A nanobody against the molecular chaperone Tir, one substitution step at a time

The target is the molecular chaperone Tir from an unclassified member of the Verrucomicrobiota, and its sequence is: MITDAVQQFCQQYGLSGVSMEEGASLNLIIDSIGTLQLDHKAPHFLIGLSKKVENPYLLNARKILARAHFKEPRIKPLHAQLHDDILGFYFIFEEQEIDPSVLSNALDSLTELMSQVFESL
The binder is a nanobody, numbered sequentially along its chain, and its starting sequence is: QVQLQESGGGSVQAGGSLKLSCAASGRTSGISVMGWFRQAPGQDREFVATITYGGMKIYADSVKGRFTISRDNAKNTGYLQMNSLKPEDTAVYYCAAFVKGSDPNALYDVYWGQGTQVTVSS

The predicted pose of the binder on its target:
């Protein structure tokens, strides 16, 4: 169940009672790293990381997309978005793919990508 | 096996600040995560912030930019600095300590403090 996987993932950080039934979303602010977003819209599950960019006009879209593609060797599509001054990177999974290790690996990949983008600014 | 004592609660005007403290005693060497949760009347207990032994800090969206969690591992004490307080922050605040249990598949054993009242008046 998606809710069980998210609860196990969140519990390593001391969060309990998280419900991720269809239609639910969860935003967690991870200091220095960004905002983690989990969103359940059957048959898909989104996990993303977003962070405010002080000057979004300095972002290089081609460079960002090249890094996003490189960061997922198993060729799970990584989406990049810029809305106003918020840069976000997201994976969209099928519901049946989700377990605690998939969520942890996704967060690690998103965190590394975001860090590399901000280091290049 | 872990006992938690909160302090620092009280009443403040909107826009004010408070700093909560949580002193842990007992078998404190196993505390992996310390956290703060809150419960307003008629609502479920809600996550506020957690901090791992290594210093990773996680916040609820509702307190972004206003609250800062910290811990002093040598003193086994956690802190929550609350700035720019709003009336909707009014709640009983509970400290929690998360200690790895003996079952390798089990989640943490969780220990709770008794809670400290925070009241923010407009």
């Amino acid at each position: 169940m998606i809710t069980d996987a998210v609860q196990q993932f969140c519990q390593q950080y001391g969060l309990s009672g998280v419900s991720m039934e269809e239609g639910a979303s969860l935003n967690l602010i991870i200091d220095s790293i960004g905002t983690l977003q989990l969103d359940h819209k059957a048959p898909h599950f989104l996990i993303g990381l977003s962070k405010k960019v002080e000057n979004p006009y300095l972002l290089n879209a081609r460079k960002i997309l090249a890094r996003a593609h490189f960061k997922e060797p198993r060729i799970k599509p990584l989406h990049a978005q810029l809305h106003d001054d918020i840069l976000g990177f997201y994976f969209i999974f099928e519901e049946q793919e989700i377990d605690p290790s998939v969520l942890s690996n996704a967060l690690d990949s998103l965190t590394e990508l975001m860090s590399q983008v901000f280091e290049s600014l | 096996q872990v006992q938690l004592q909160e302090s620092g609660g009280g009443s403040v005007q909107a826009g004010g600040s408070l700093k909560l403290s949580c002193a842990a005693s007992g078998r404190t060497s196993g505390i992996s995560v310390m956290g703060w949760f809150r419960q307003a009347p008629g609502q479920d207990r809600e996550f506020v912030a957690t901090i791992t032994y290594g210093g990773m800090k996680i916040y609820a969206d509702s307190v972004k930019g206003r609250f800062t969690i910290s811990r002093d591992n040598a003193k086994n004490t956690g802190y929550l600095q609350m700035n720019s307080l709003k009336p909707e922050d009014t709640a009983v605040y509970y400290c929690a300590a998360f200690v790895k249990g003996s079952d390798p598949n089990a989640l943490y054993d969780v220990y709770w403090g008794q809670g400290t009242q925070v009241t923010v008046s407009s």
Every structure and every change in binding described here was computed, not measured at the bench.

The first step made two substitutions in CDR2 of the starting design, M56->R and I58->L. Together they were predicted to weaken binding greatly, so the starting design remained the running best. M56 had packed against the target's Y13, and I58 against the target's Y13 and L28. With both replaced, the model could not place the binder with any confidence, so no new contacts can be read. Arginine puts a charge where a greasy side chain had been, which may have hurt, but the pair alone cannot say which change mattered.

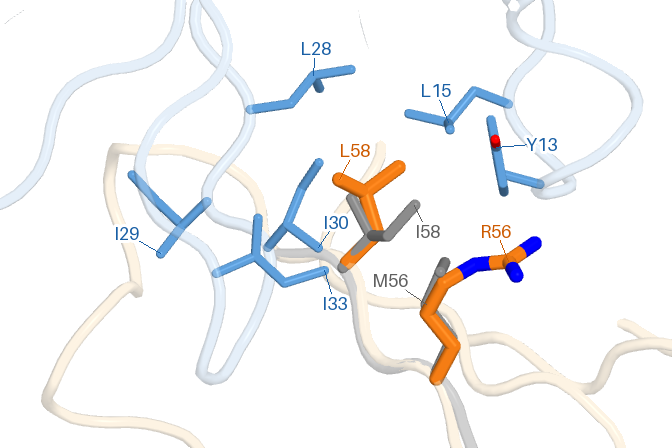
M56->R and I58->L laid onto the earlier design's pose, with the old side chains gray, the new ones orange, and target residues including Y13, L28 and I30 blue. Each close-up shows one of several predicted models, with close polar atoms joined by dashes; the description keeps to bonds found in a majority of the models.

The next step tried I58->L alone on the starting design. This is likely a serious setback, by the prediction, and the running best did not change. The single substitution was enough to cost the model its confidence in the pose. Leucine is as greasy as isoleucine and about the same size, so lost hydrophobicity is not the answer. A difference in side-chain shape is possible, but the contacts do not settle it.

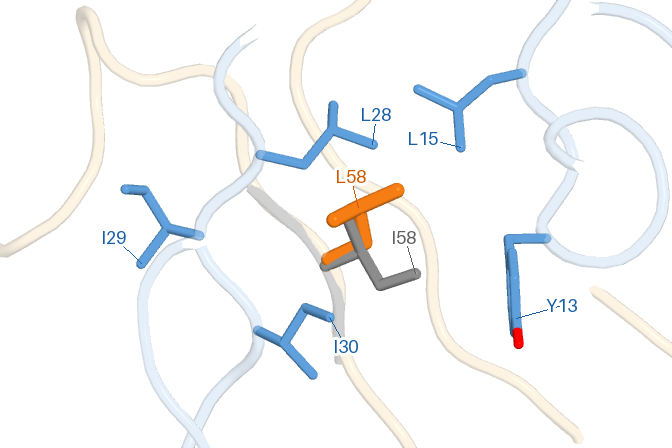
I58->L laid onto the earlier design's pose, near target residues Y13, L28 and I30.

The third step paired T50->S with I58->Y, both in CDR2. The predicted effect on binding was strongly unfavorable, and the starting design was kept. T50's side chain had hydrogen-bonded to the backbone of the target's Y13 while packing on Y13 and G14. Serine keeps the hydroxyl, whereas tyrosine brings a polar group to a spot that had made greasy contacts, so Y58 is the likelier suspect. That is only an inference, because the two changes came together and left no reliable pose.

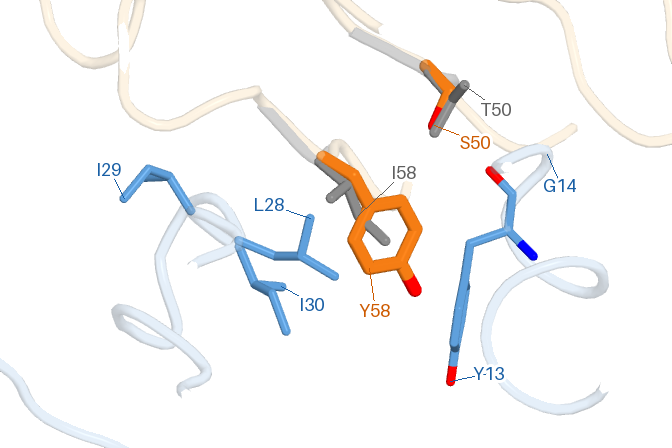
T50->S and I58->Y laid onto the earlier design's pose, near target residues Y13, G14, L28 and I30.

The next step combined I58->F in CDR2 with F98->Y in CDR3. If the binder takes on this pair, its engagement with the target is expected to be enhanced, and the double variant became the running best. F58 packed on the target's Y13 and I30, where I58 had touched Y13 and L28. F98 had packed only on G14; Y98 packed on Q11, G14 and S16, and its side chain hydrogen-bonded to S16 and to the backbone of G14 and S16. The new hydroxyl plausibly helped, since phenylalanine cannot form such bonds, but the share owed to each substitution is unknown. Elsewhere, V33 gained packing on G14, M56 gained packing on I30, and the backbone of N105 hydrogen-bonded to Q8.

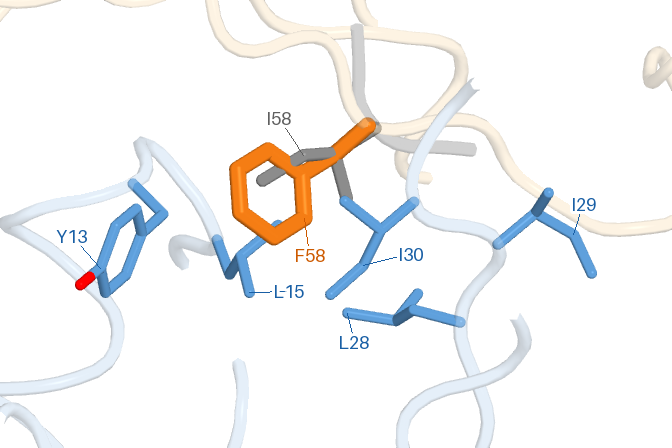
I58->F beside target residues Y13, L15, L28 and I30.

From there, K100->I and L107->I were introduced together in CDR3. The pair was predicted to weaken binding greatly and was not carried forward. K100 had made no steady contact with the target, while L107 had packed on the target's Q7, Q8 and Q11. The new pose was too uncertain to interpret, and the old contacts do not show which substitution did the harm.

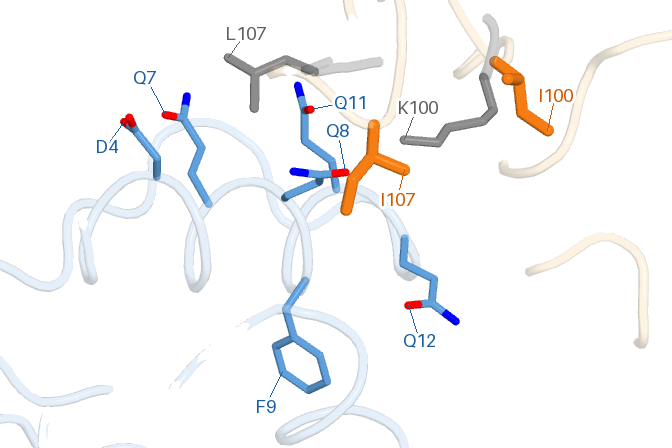
K100->I and L107->I laid onto the earlier design's pose, near target residues Q7, Q8 and Q11.

The next step replaced M56 with isoleucine and returned position 98 to phenylalanine: M56->I and Y98->F. By the prediction this is likely a large setback, and the running best kept both M56 and Y98. M56 had packed on the target's Y13 and I30, and Y98 had supplied the hydrogen bonds to G14 and S16. Phenylalanine keeps the ring but lacks the hydroxyl, so losing those bonds may be part of the cost. M56->I changed at the same time, however, and no trustworthy pose emerged.

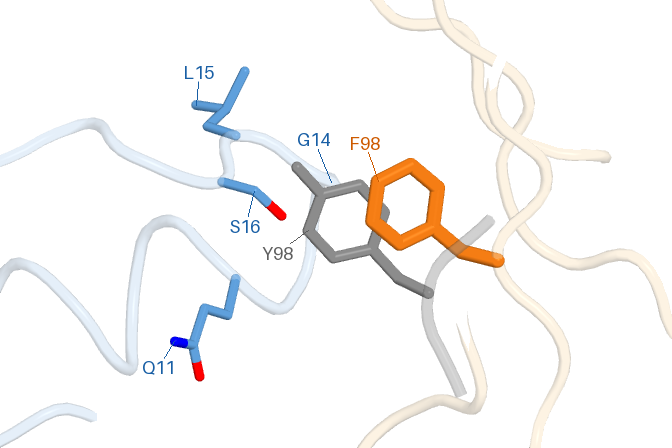
Y98->F beside target residues Q11, G14, L15 and S16.

A single CDR2 substitution, Y59->K, followed. Its predicted effect on binding was favorable, and it joined the running best. Y59 had paired backbone to backbone with the target's I29 and packed on D31. K59 kept the backbone pairing, packed on I29 and formed a salt bridge with D31. A positive charge facing the target's negative aspartate is a sensible reason for the gain.

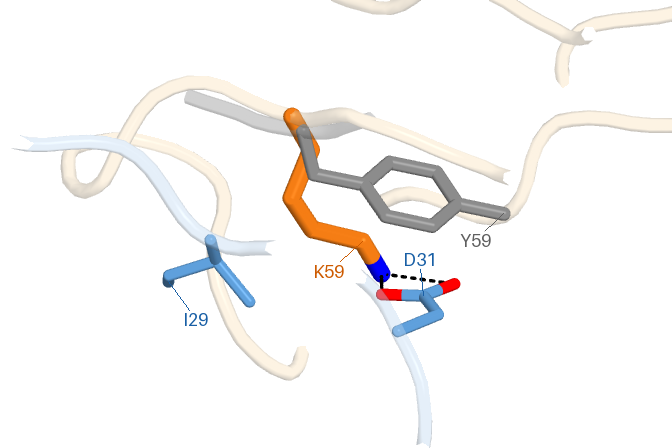
Y59->K beside target residues I29 and D31.

The next step made Y98->I and Y108->H, both in CDR3. If the binder takes on these substitutions, its engagement with the target is expected to be badly impaired, so the running best stood. I98 still packed on the target's Q11 and G14 but lost the contact with S16 and all of the side-chain hydrogen bonds, as an aliphatic side chain must. H108 kept its backbone hydrogen bond to Q11 but lost Y108's packing on Q11 and Q12. Both positions gave something up, and the loss cannot be divided between them.

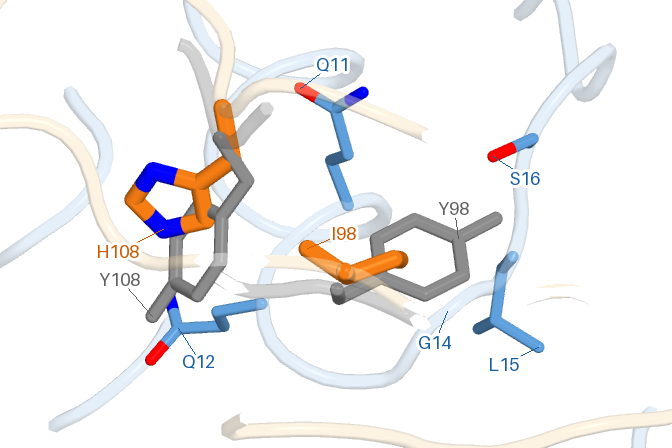
Y98->I and Y108->H beside target residues Q11, Q12, G14 and S16.

K59->I and Y98->E were tried next, in CDR2 and CDR3. Together they were predicted to weaken binding greatly, and neither was kept. I59 held the backbone pairing and the packing on the target's I29, but having no charge it lost the salt bridge with D31. E98 made only faint contact with Q11, G14 and S16 in place of Y98's packing and hydrogen bonds. The binder also shifted in its pose, and L107 and Y108 lost contacts with Q7 and Q11, so the damage spread beyond the two substituted positions.

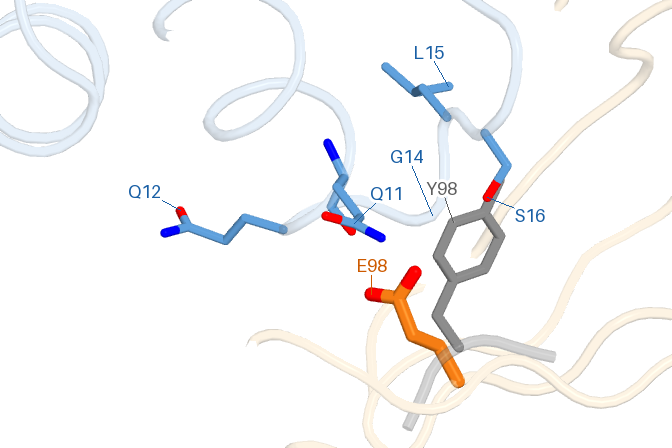
Y98->E beside target residues Q11, Q12, G14 and S16.

The next step put Y98->L together with Y108->R in CDR3. This is likely a severe setback, according to the prediction, and the running best was unchanged. Leucine cannot replace the hydrogen bonds of Y98 to the target's G14 and S16, and arginine removes the aromatic ring that had packed on Q11 and Q12. Either could matter, but the model gave no dependable pose to show what became of these contacts.

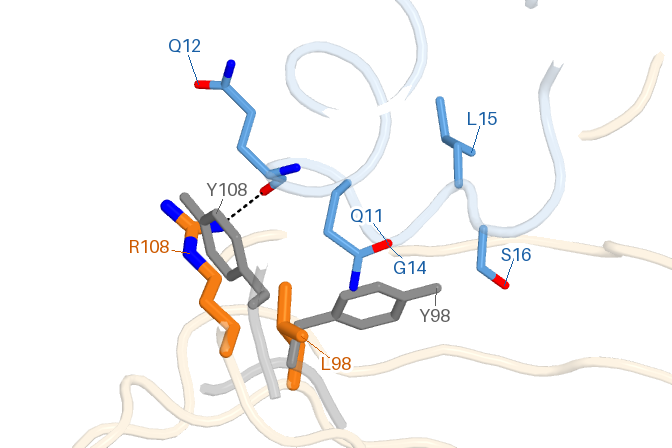
Y98->L and Y108->R beside target residues Q11, Q12, G14 and S16.

L107->I was then tested by itself in CDR3. Its predicted effect on binding was null, or close to it, and the running best kept L107. The leucine had packed on the target's Q7, Q8 and Q11, while I107 made only slight contact with Q11, so this packing seems to contribute little. The result also throws suspicion on K100->I in the earlier pair, though the running best had gained K59 in between.

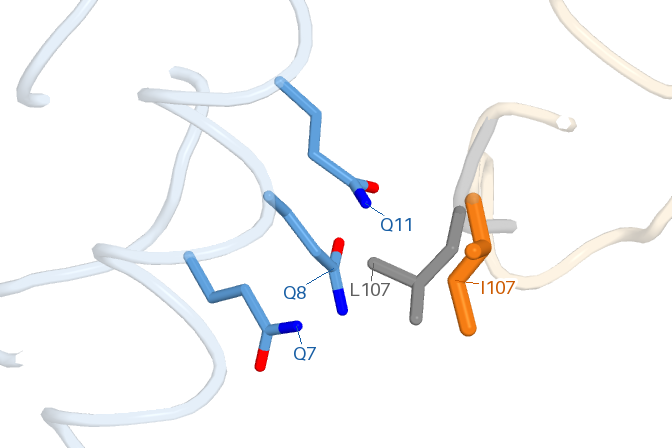
L107->I beside target residues Q7, Q8 and Q11.

The next step brought back T50->S, now paired with G101->Q in CDR3. If the binder takes on both, its engagement with the target is expected to be enhanced, and the pair was carried forward. S50 did what T50 had done, hydrogen-bonding through its side chain to the backbone of the target's Y13 and packing on G14. Neither G101 nor Q101 touched the target steadily. The one recorded gain was a hydrogen bond from the backbone of A106 to Q8, which does not reveal which substitution helped.

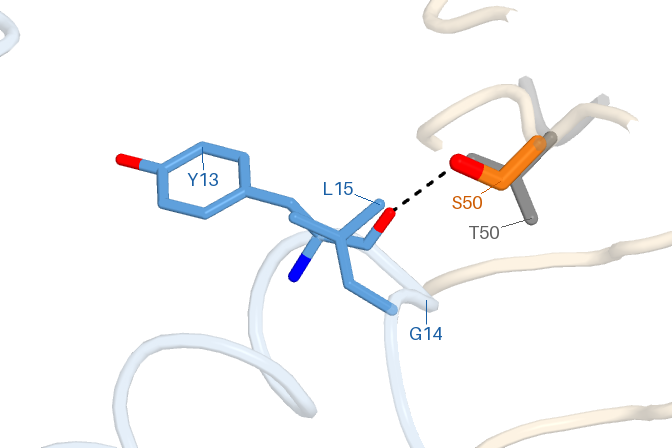
T50->S beside target residues Y13, G14 and L15.

K59->V and K100->Q came next, in CDR2 and CDR3. The pair was predicted to weaken binding greatly, so the running best kept both lysines. V59 retained the backbone pairing with the target's I29 but lost the packing on I29 and the salt bridge with D31, since valine is short and uncharged. K100 had only grazed Q8, and Q100 made no steady contact. The clearer loss is at position 59, although the substitutions were not separated.

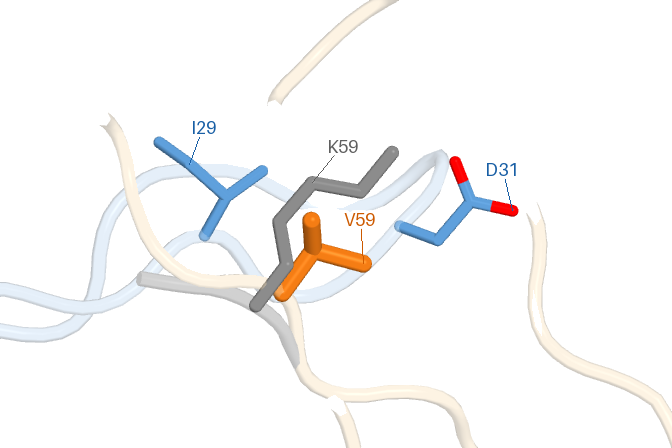
K59->V beside target residues I29 and D31.

The next step trimmed two CDR2 side chains, with S50->A and M56->G. This is likely a major setback, by the prediction, and it was set aside. Alanine has no hydroxyl to bond with the backbone of the target's Y13, and glycine has no side chain to pack on Y13 and I30. Both losses are plausible causes, but the model settled on no clear pose.

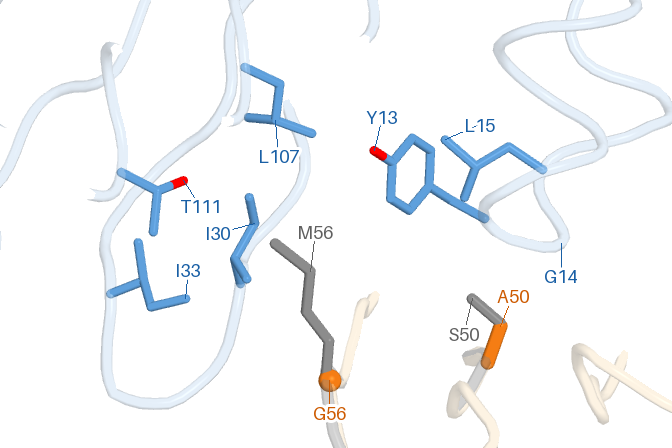
S50->A and M56->G laid onto the earlier design's pose, near target residues Y13, G14 and I30.

V33->I in CDR1 was then combined with S50->N in CDR2. The predicted effect on binding was strongly unfavorable, and the running best stayed as it was. V33 had packed on the target's Y13 and G14, beside S50's contacts with the same two residues. Both replacements are larger, so crowding is a possible reason, but the resulting pose was too uncertain to test it.

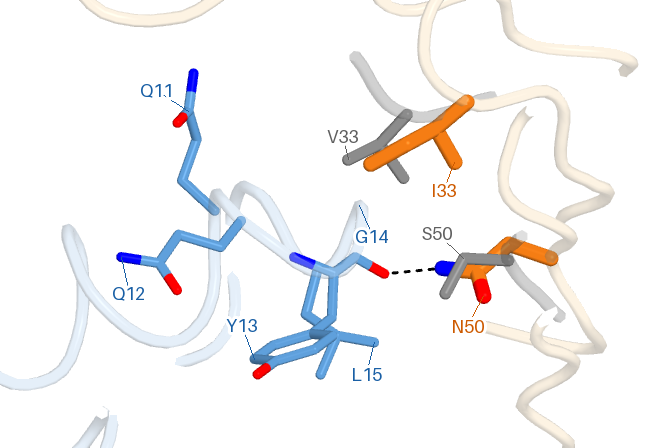
V33->I and S50->N beside target residues Q11, Y13, G14 and L15.

The overall best was therefore the design from the T50->S and G101->Q step, which also carries I58->F, F98->Y and Y59->K, and it is predicted to bind far better than the starting design: QVQLQESGGGSVQAGGSLKLSCAASGRTSGISVMGWFRQAPGQDREFVASITYGGMKFKADSVKGRFTISRDNAKNTGYLQMNSLKPEDTAVYYCAAYVKQSDPNALYDVYWGQGTQVTVSS

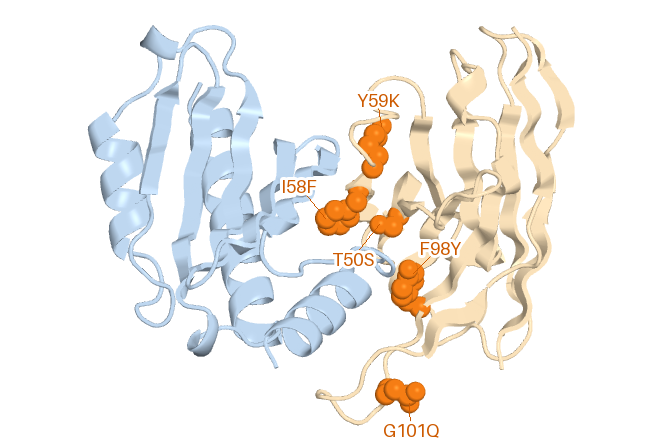
The whole final complex, with the target pale blue, the binder pale orange, and the side chains that differ from the start shown as orange spheres.

What this target appears to want is a binder that covers the greasy patch around its Y13, L28 and I30 while meeting the polar groups nearby. In CDR2, the predictions favor phenylalanine at 58; leucine failed there on its own, and tyrosine failed in a pair. They favor a small hydroxyl side chain at 50, with serine or threonine both able to reach the backbone of Y13. Lysine suits 59, opposite the target's D31, and the uncharged I59 and V59 both appeared in much weaker pairs. M56 is best left alone, as every pair that replaced it did badly.

In CDR3, tyrosine at 98 is the most consistent choice, because it combines packing with hydrogen bonds to G14 and S16; phenylalanine, isoleucine, leucine and glutamate all appeared in losing pairs once it was in place. Keeping Y108 is prudent for its packing on Q11 and Q12, while 107 tolerates isoleucine. V33 and K100 are also safer unchanged, though neither was tested alone. The main things to avoid are losing the charge at 59, losing the hydroxyl at 50 or 98, and assuming that a similar greasy side chain will do at 58.